# Mutating a nanobody against bleomycin resistance protein

The target is a bacterial bleomycin resistance protein, or possibly one domain of it: MKFNALIPELSVKDIKKSKWFYIEIIGFQLEYERTDDKFAFLSLNGAQIMIEEVNGFWNTGVLEYPFGRGINFQILTNDIQPIVERLIQNEFLLFREPTVNEYKSKHNLIKELEFLVQDPDGYLLRFSQESSS

The starting binder is a 122-residue nanobody: EVQLVESGGRLVRTGGSLRLSCAASGRIFDANVMGWFRQAPGKEREVVAAINRNTDSTWHADFVKGRFTISRDNAKNTVYLQMNSLKPEDTAVYYCAATNGVYLKSEEYDYWGQGTQVTVSS

Predicted starting complex, target first:
């Protein structure tokens, strides 16, 4: 398995609930896990994250919901709609509904279709589908 | 501890309007999402609308879209449900609830008010 140069590790309150969210709802692949450590390594289209149940080792301060304050994780995907549909079917409130954003880059218009959702611990995920135009 | 207190429920005529309020006190200030649920006689409790207290994100059930609007006043720790174009089928006890998650399912809510009765007559 080839590791990315940057792999975030997220402390979570309940590894079983987070695995269900990332794998079944979002669609991450479980690459491997260490069950006794309550740890999982996940991937989606080349993005890699680790989740581990809170054990104090990574605490840089008191952990209070929402976790990951001030951070968002942008995850590029070819199609956001299946993810949005599974979230709605499982009765999640999105942080922001699918929206087209336009950016200028040196005289080019770049269009992104994206939505935002918090995971069970409040980590902010930003799923983006780039549309050329 | 944590308390949610609903107010504003009353009898109104079909087509009328009503605003419900839910005041939160205690440690509920840390709750991420607040929601309005309703339960009509002989029916299961159902989610009406939900709002993230820290963002502009809202959700409304299809059966109330265009008629009901959830909103918040964080300075007062209060969430509102503006109900317009009321129908007899909107008759129910309306409950305010709160969770530290991002959920719409009633079983994921930790704190509940005692409810306020809304009755819509023909």
């Amino acid at each position: 398995m080839k590791f990315n140069a940057l792999i975030p590790e997220l402390s979570v309150k309940d590894i079983k609930k987070s695995k269900w969210f990332y794998i079944e709802i979002i669609g991450f692949q479980l690459e491997y896990e260490r069950t006794d450590d309550k740890f999982a390594f996940l991937s989606l289209n080349g993005a890699q994250i680790m989740i581990e149940e809170v054990n104090g080792f990574w605490n840089t301060g008191v952990l209070e919901y929402p976790f990951g304050r001030g951070i968002n994780f942008q995850i590029l995907t070819n199609d956001i709609q299946p993810i949005v549909e599974r979230l709605i079917q499982n009765e999640f409130l999105l942080f922001r509904e699918p929206t087209v954003n336009e950016y200028k880059s040196k005289h080019n218009l770049i269009k992104e279709l994206e939505f935002l959702v918090q995971d069970p611990d409040g980590y902010l995920l930003r799923f983006s589908q780039e549309s050329s135009s | 501890e944590v308390q949610l207190v609903e107010s504003g429920g009353r009898l109104v005529r079909t087509g009328g309007s009503l605003r419900l309020s839910c005041a939160a006190s205690g440690r509920i200030f840390d709750a991420n999402v607040m929601g309005w649920f309703r339960q009509a006689p002989g029916k299961e409790r159902e989610v009406v609308a939900a709002i993230n207290r820290n963002t502009d994100s809202t959700w409304h059930a299809d059966f109330v879209k265009g008629r009901f609007t959830i909103s918040r006043d964080n300075a007062k720790n209060t969430v509102y449900l503006q109900m317009n174009s009321l129908k007899p089928e909107d008759t129910a006890v309306y409950y305010c609830a709160a969770t530290n998650g991002v959920y719409l399912k009633s079983e994921e809510y930790d704190y509940w008010g005692q409810g306020t009765q809304v009755t819509v007559s023909s």

The site centres on a target loop running from E91 to E97, with K17, W20, Y65, I88 and Q118 nearby. Residues are numbered sequentially along each chain, not by an antibody scheme. All structures and binding changes here are computed predictions, and none has been confirmed by measurement.

Every mutation is in the binder. Each variant is built on and compared with the parent sequence, meaning the best design up to that point.

## 1. M34V

M34, in CDR1, makes no lasting contact with the target. What is the expected binding outcome of M34V?

Result: Probably unchanged binding, and the parent sequence stays. Valine does not engage the target either, which likely explains the indifference.

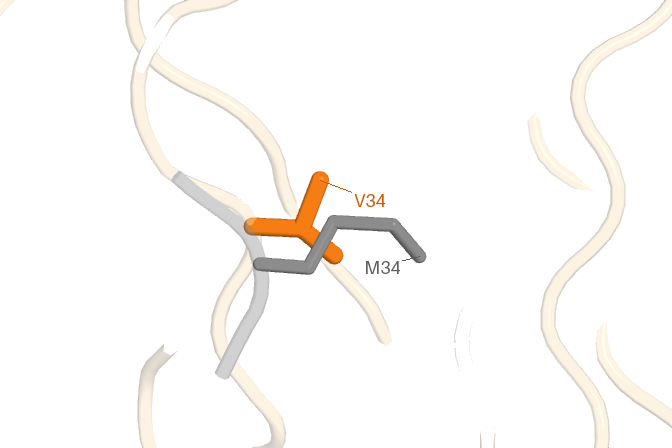
M34V, with the old side chain gray and the new one orange; target residues, blue in close-ups, are too distant to appear. These views use one predicted model apiece and draw its polar contacts as dashes; the text counts only contacts that most of the models share.

## 2. V102L and L104K

In CDR3, V102 rests against target F92 and Q118, and L104 against E91. Their backbones hydrogen-bond to those of target L93 and E91, respectively. Would V102L with L104K make a stronger or a weaker candidate?

Result: Weaker, by prediction, so neither is kept. The variant cannot be placed reliably on the target, leaving no contacts to explain the loss.

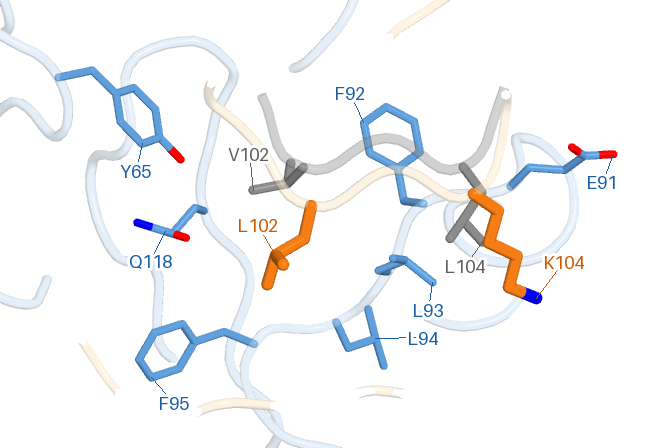
V102L and L104K beside target Y65, E91 to F95 and Q118.

## 3. V102Q and L104Y

The same two residues, which pair with the target loop's backbone, now become glutamine and tyrosine. Is the V102Q and L104Y variant worse at binding than the parent sequence?

Result: Yes, it is predicted to be worse and is dropped. No dependable binding geometry emerges. Larger side chains may disturb the backbone pairing, but the two effects cannot be separated.

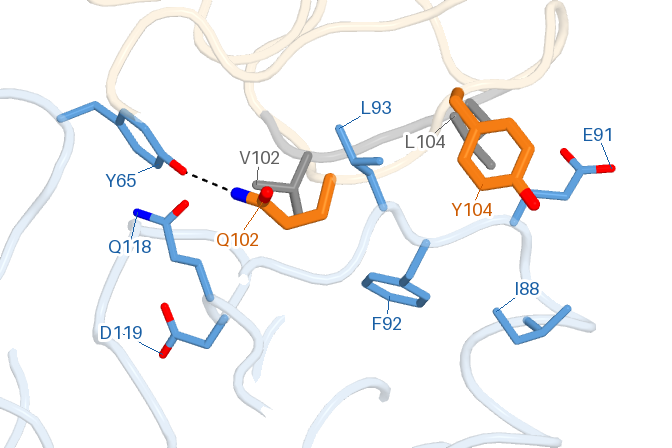
V102Q and L104Y with target residues including I88, E91, F92, L93 and Q118.

## 4. V33F and V102Q

V33 in CDR1 leans on target L93, while V102 meets F92 and Q118. With V33F and V102Q, does binding drop?

Result: Yes, predicted binding drops sharply, and the parent sequence stays. The modelled complex is too uncertain to read, so crowding of L93 by the phenylalanine ring is only a guess.

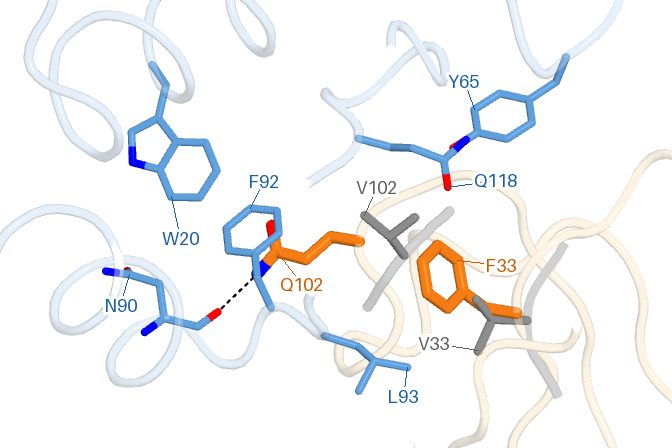
V33F and V102Q near target W20, Y65, N90, F92, L93 and Q118.

## 5. S57L and W59Y

In CDR2, S57 hydrogen-bonds to the backbone of target L94 and F95, and W59 grazes L93. What is the expected outcome of S57L with W59Y?

Result: Probably diminished binding, so both are discarded. The binder's placement is unresolved. Leucine cannot replace serine's side-chain hydrogen bonds, though either mutation could be responsible.

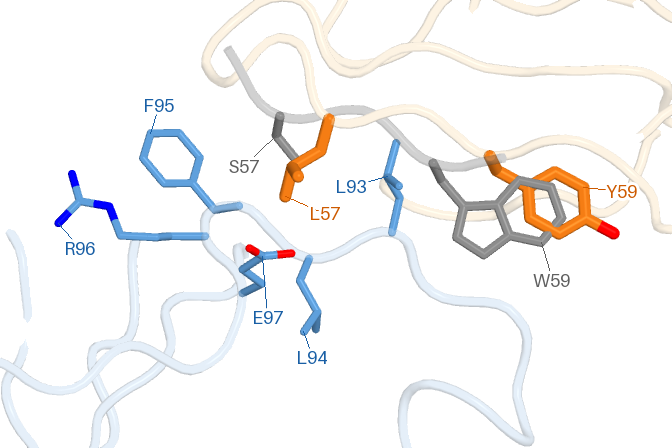
S57L and W59Y alongside target L93 to E97.

## 6. N52S and E108H

N52 in CDR2 lightly brushes target L93 and Q118, and E108 in CDR3 forms a salt bridge with K17. Would N52S with E108H make a stronger or a weaker candidate?

Result: Weaker, the prediction suggests, and neither carries forward. There is no trustworthy structure to inspect. Removing the negative charge opposite K17 is a plausible cost, but it is not tested alone.

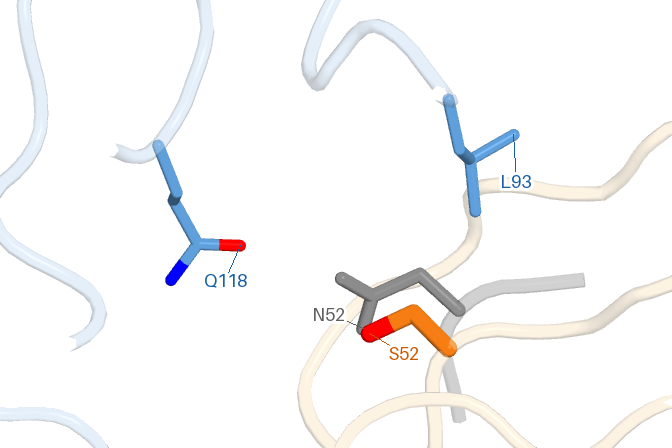
N52S next to target L93 and Q118.

## 7. V33A and V102N

V33 contacts target L93, and V102 lies against F92 and Q118. Is a variant with V33A and V102N worse at binding than the parent sequence?

Result: No, it is predicted to be far better, and it becomes the parent sequence.

N102 keeps the backbone pairing with target L93, sits against that residue, and adds hydrogen bonds to the backbones of L93 and Q118. A33 only skims L93. Elsewhere, the backbone of binder T58 bonds to target E97, and binder W59 settles against I88 and bonds to its backbone. The binder gives up the S57 bond to F95, the Y103 contact with K17 and the K105 contact with E91.

Asparagine's short amide probably satisfies backbone groups that valine cannot, while alanine may make room for it. The gain belongs to the pair.

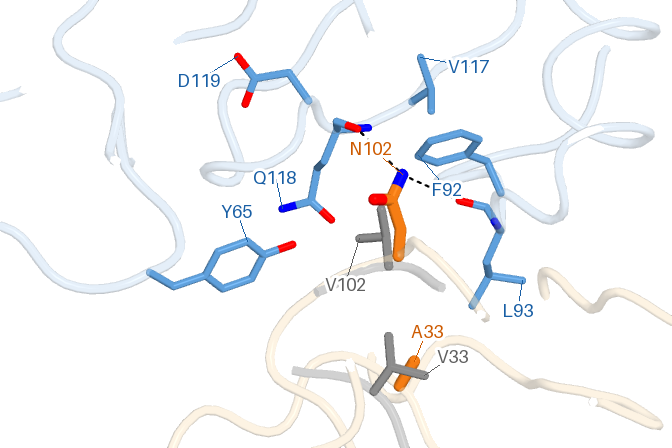
V33A and V102N among target Y65, F92, L93 and V117 to D119.

## 8. D30G and M34V

Neither D30 nor M34 in CDR1 consistently reaches the target. What is the expected outcome of D30G with M34V?

Result: Probably unchanged binding, so the parent sequence stays. Both new residues remain off the interface. A backbone hydrogen bond appears from binder N100 to target Y65, without evident benefit.

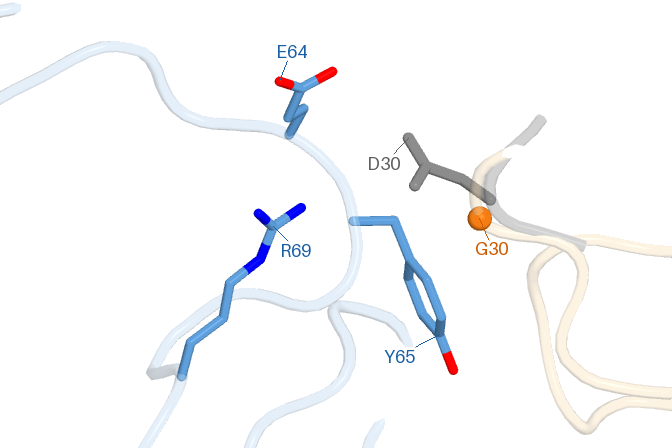
D30G with target E64, Y65 and R69.

## 9. D30G and S57N

D30 has no regular partner on the target, while S57 bonds to the backbone of L94. Would D30G with S57N make a stronger or a weaker candidate?

Result: Weaker, as modelled, and it is set aside. N57 retains the L94 bond, and G30 just reaches target Y65. However, binder T58 and W59 lose their hydrogen bonds to E97 and I88, and Y103 loses a contact with target W20. Since D30G was tolerated alongside M34V, suspicion leans toward the larger residue at 57, without proof.

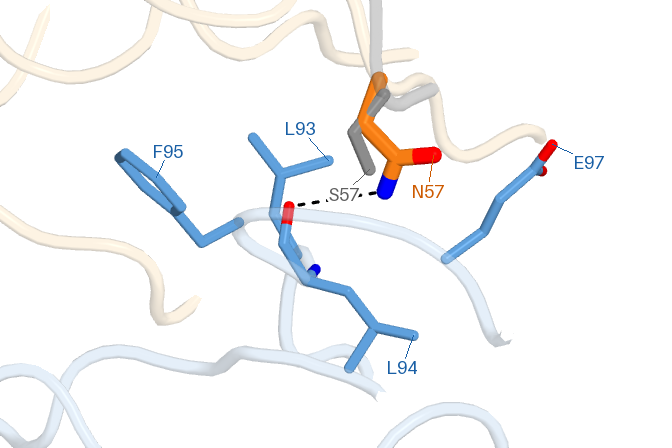
S57N beside target L93, L94, F95 and E97.

## 10. Y109F

Y109 in CDR3 has no persistent target contact, and Y109F removes only its hydroxyl. Is this variant worse at binding than the parent sequence?

Result: No, it is computed to be far better and becomes the new parent sequence. F109 also stays off the target, so contacts do not explain the gain. An indirect effect on the shape of CDR3 is possible.

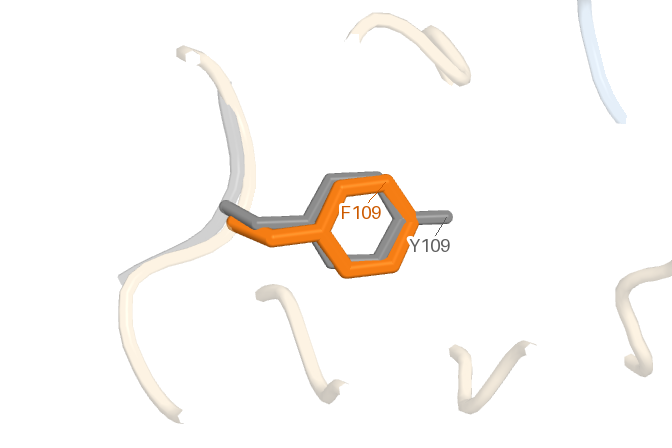
Y109F, with no target residue near enough to show.

## 11. Y103V

The ring of Y103 in CDR3 nestles against target W20 and F92. With Y103V, does binding drop?

Result: Yes, predicted binding drops, so tyrosine stays. Valine reaches F92 but not W20. The binder also loses the N32 bond to Q118, the N100 contact with Y65 and the N102 side-chain bond to L93. A large ring probably spans the two target aromatics and steadies its neighbours.

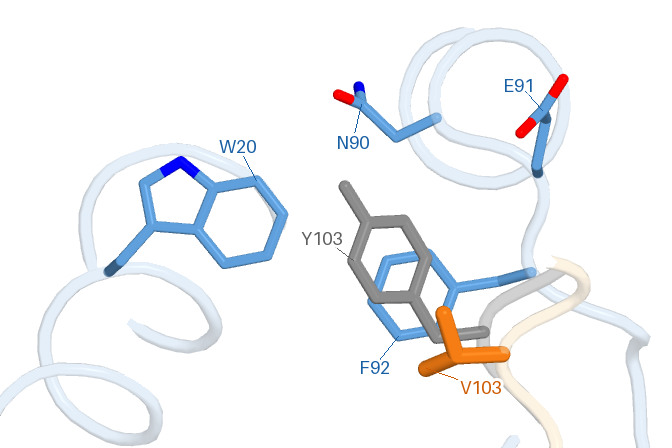
Y103V facing target W20, N90, E91 and F92.

## 12. L104R

L104 pairs its backbone with that of target E91 and lies against E91 and L93. What is the expected outcome of L104R?

Result: Probably much diminished binding, and leucine is retained. Arginine might look like a partner for E91, yet no reliable complex emerges. The position may need a compact, nonpolar side chain next to the backbone pairing.

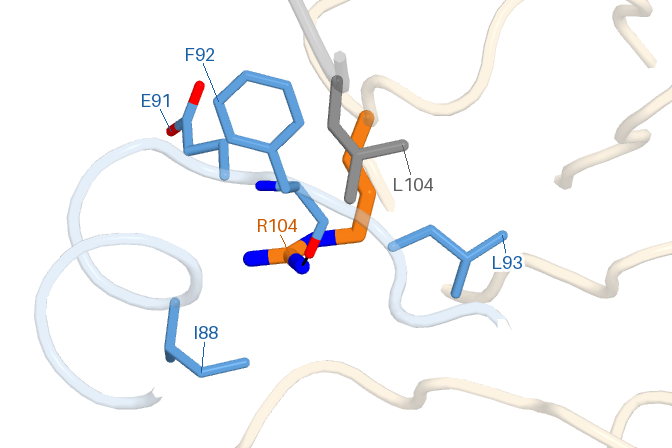
L104R near target I88, E91, F92 and L93.

## 13. S57W

The small S57 offers a hydrogen bond to the backbone of target L94. Would S57W make a stronger or a weaker candidate?

Result: Far weaker, by prediction, so it is dropped. Tryptophan trades that bond for contact with target L93, L94 and E97. Binder N52 gains a bond to the L94 backbone and N54 meets F95, while T58 loses its bond to E97. Despite the added contacts, the bulky ring probably forces CDR2 into a poorer fit.

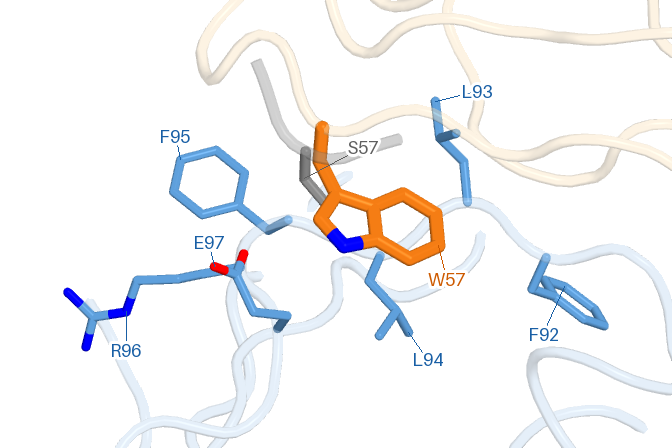
S57W against target F92 to E97.

## 14. I51Y and W59R

In CDR2, I51 makes glancing contact with target L93. W59 rests on I88 and E91 and bonds to the I88 backbone. Is the I51Y and W59R variant worse at binding than the parent sequence?

Result: Yes, it is predicted to be far worse, and neither is kept. Y51 does not engage the target. R59 bonds to the backbones of I88 and F92 and still meets E91, but the packing against I88 is gone, as is the T58 bond to E97. Losing tryptophan's flat surface or accommodating tyrosine could each be costly.

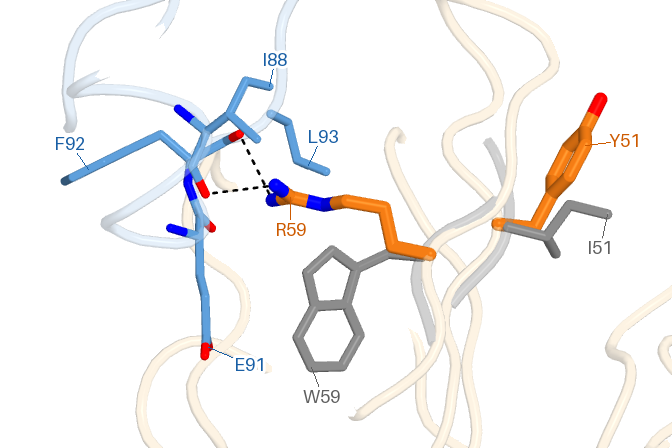
I51Y and W59R near target I88, E91, F92 and L93, with the old binder overlaid on the new pose.

## 15. S57V

S57V replaces the serine that bonds to the backbone of target L94 with a small, nonpolar residue. Does binding drop?

Result: No, predicted binding holds about steady, and the parent sequence stays. Valine contacts target L94, R96 and E97, perhaps offsetting the lost serine bond and the lost bonds from binder N32 to Q118 and T58 to E97. Given the leucine, asparagine and tryptophan variants, small size seems more important here than polarity.

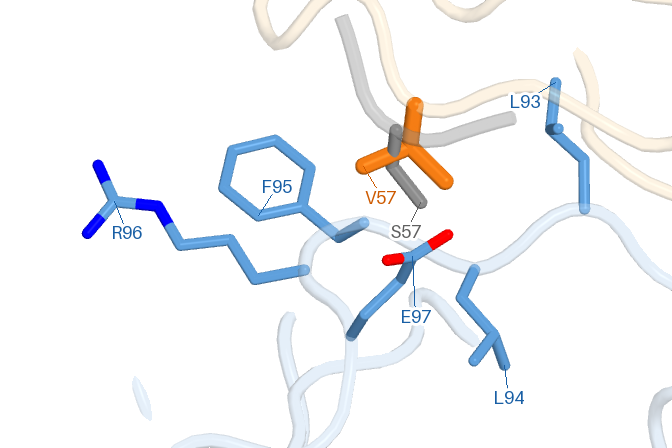
S57V alongside target L93 to E97.

## 16. N102L

N102 pairs with target L93 through its backbone and bonds to the L93 and Q118 backbones through its side chain. What is the expected outcome of N102L?

Result: Probably diminished binding, so asparagine stays. Leucine keeps the backbone pairing and touches L93, F95 and Q118, but it cannot make side-chain hydrogen bonds. Binder N32 also loses its packing against Y65. Because the two residues are similar in size, this single mutation suggests that the amide matters.

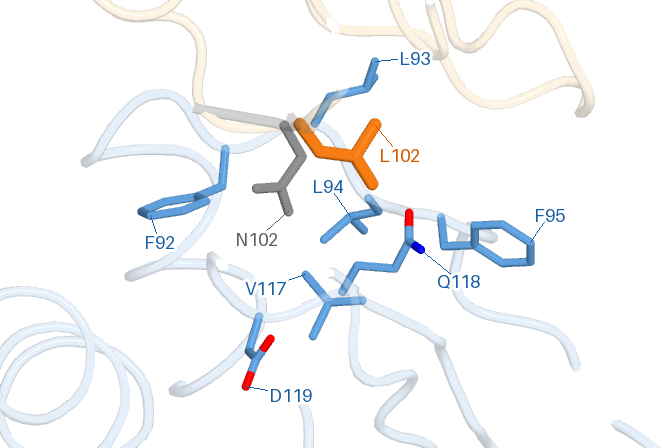
N102L among target F92 to F95 and V117 to D119.

## 17. A33V and N102R

A33 only skims target L93, while N102 links the L93 and Q118 backbones. Would A33V with N102R make a stronger or a weaker candidate?

Result: Far weaker, as computed, and it is discarded. V33 regains fuller contact with L93. R102 keeps the backbone pairing, touches L93 and Q118 and hydrogen-bonds to Q118, but lacks asparagine's side-chain bonds to the backbone. Binder N100 gains a backbone bond to Y65, while N32 loses its hold on Y65 and Q118. Together, the larger residues may push CDR1 away.

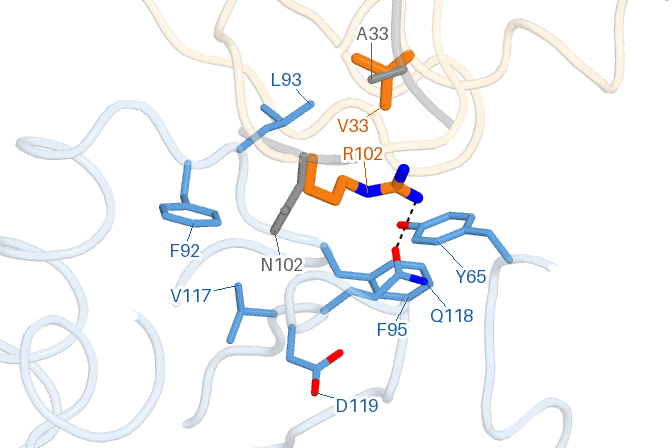
A33V and N102R with target residues including Y65, F92, L93, F95 and Q118.

## What this target wants from a binder

The best design carries V33A, V102N and Y109F, and is predicted to bind far better than the start, with a confidently modelled interface: EVQLVESGGRLVRTGGSLRLSCAASGRIFDANAMGWFRQAPGKEREVVAAINRNTDSTWHADFVKGRFTISRDNAKNTVYLQMNSLKPEDTAVYYCAATNGNYLKSEEFDYWGQGTQVTVSS

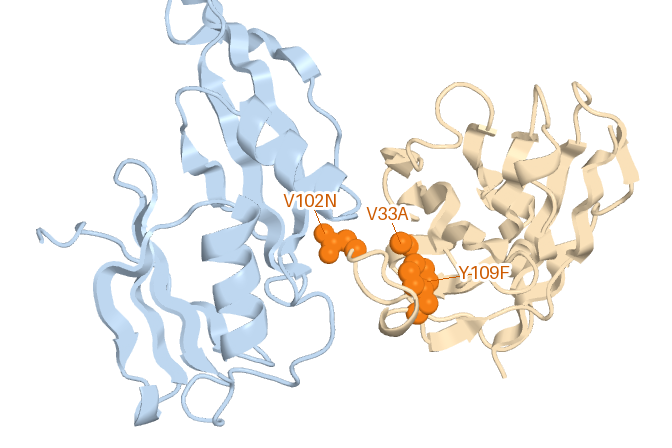
The final complex, with the target pale blue, the binder pale orange and the side chains that differ from the start as orange spheres.

The predictions favor a binder that hydrogen-bonds to the exposed backbone of the target loop. In CDR3, positions 102 and 104 pair with target L93 and E91. A short amide suits 102, together with alanine at 33, and leucine suits 104. A large aromatic at 103 reaches target W20 and F92, while K105 and E108 form salt bridges with target E91 and K17. Phenylalanine is favored at 109, for reasons the contacts do not reveal.

Around this core, binder N32 holds target Y65 and Q118, and T55 and T58 bond to F95 and E97. Position 57 does best with a small residue, serine or valine, and W59 supplies both a broad surface and a hydrogen bond to target I88.

The predictions argue against bulk at 57, leucine at 102, valine at 103 and arginine at 104. Variants that enlarge 33 and 102 together, or replace W59 or E108, also fare poorly, though those mutations were never isolated. Overall, they favor preserving the close backbone fit over adding contact with bigger side chains.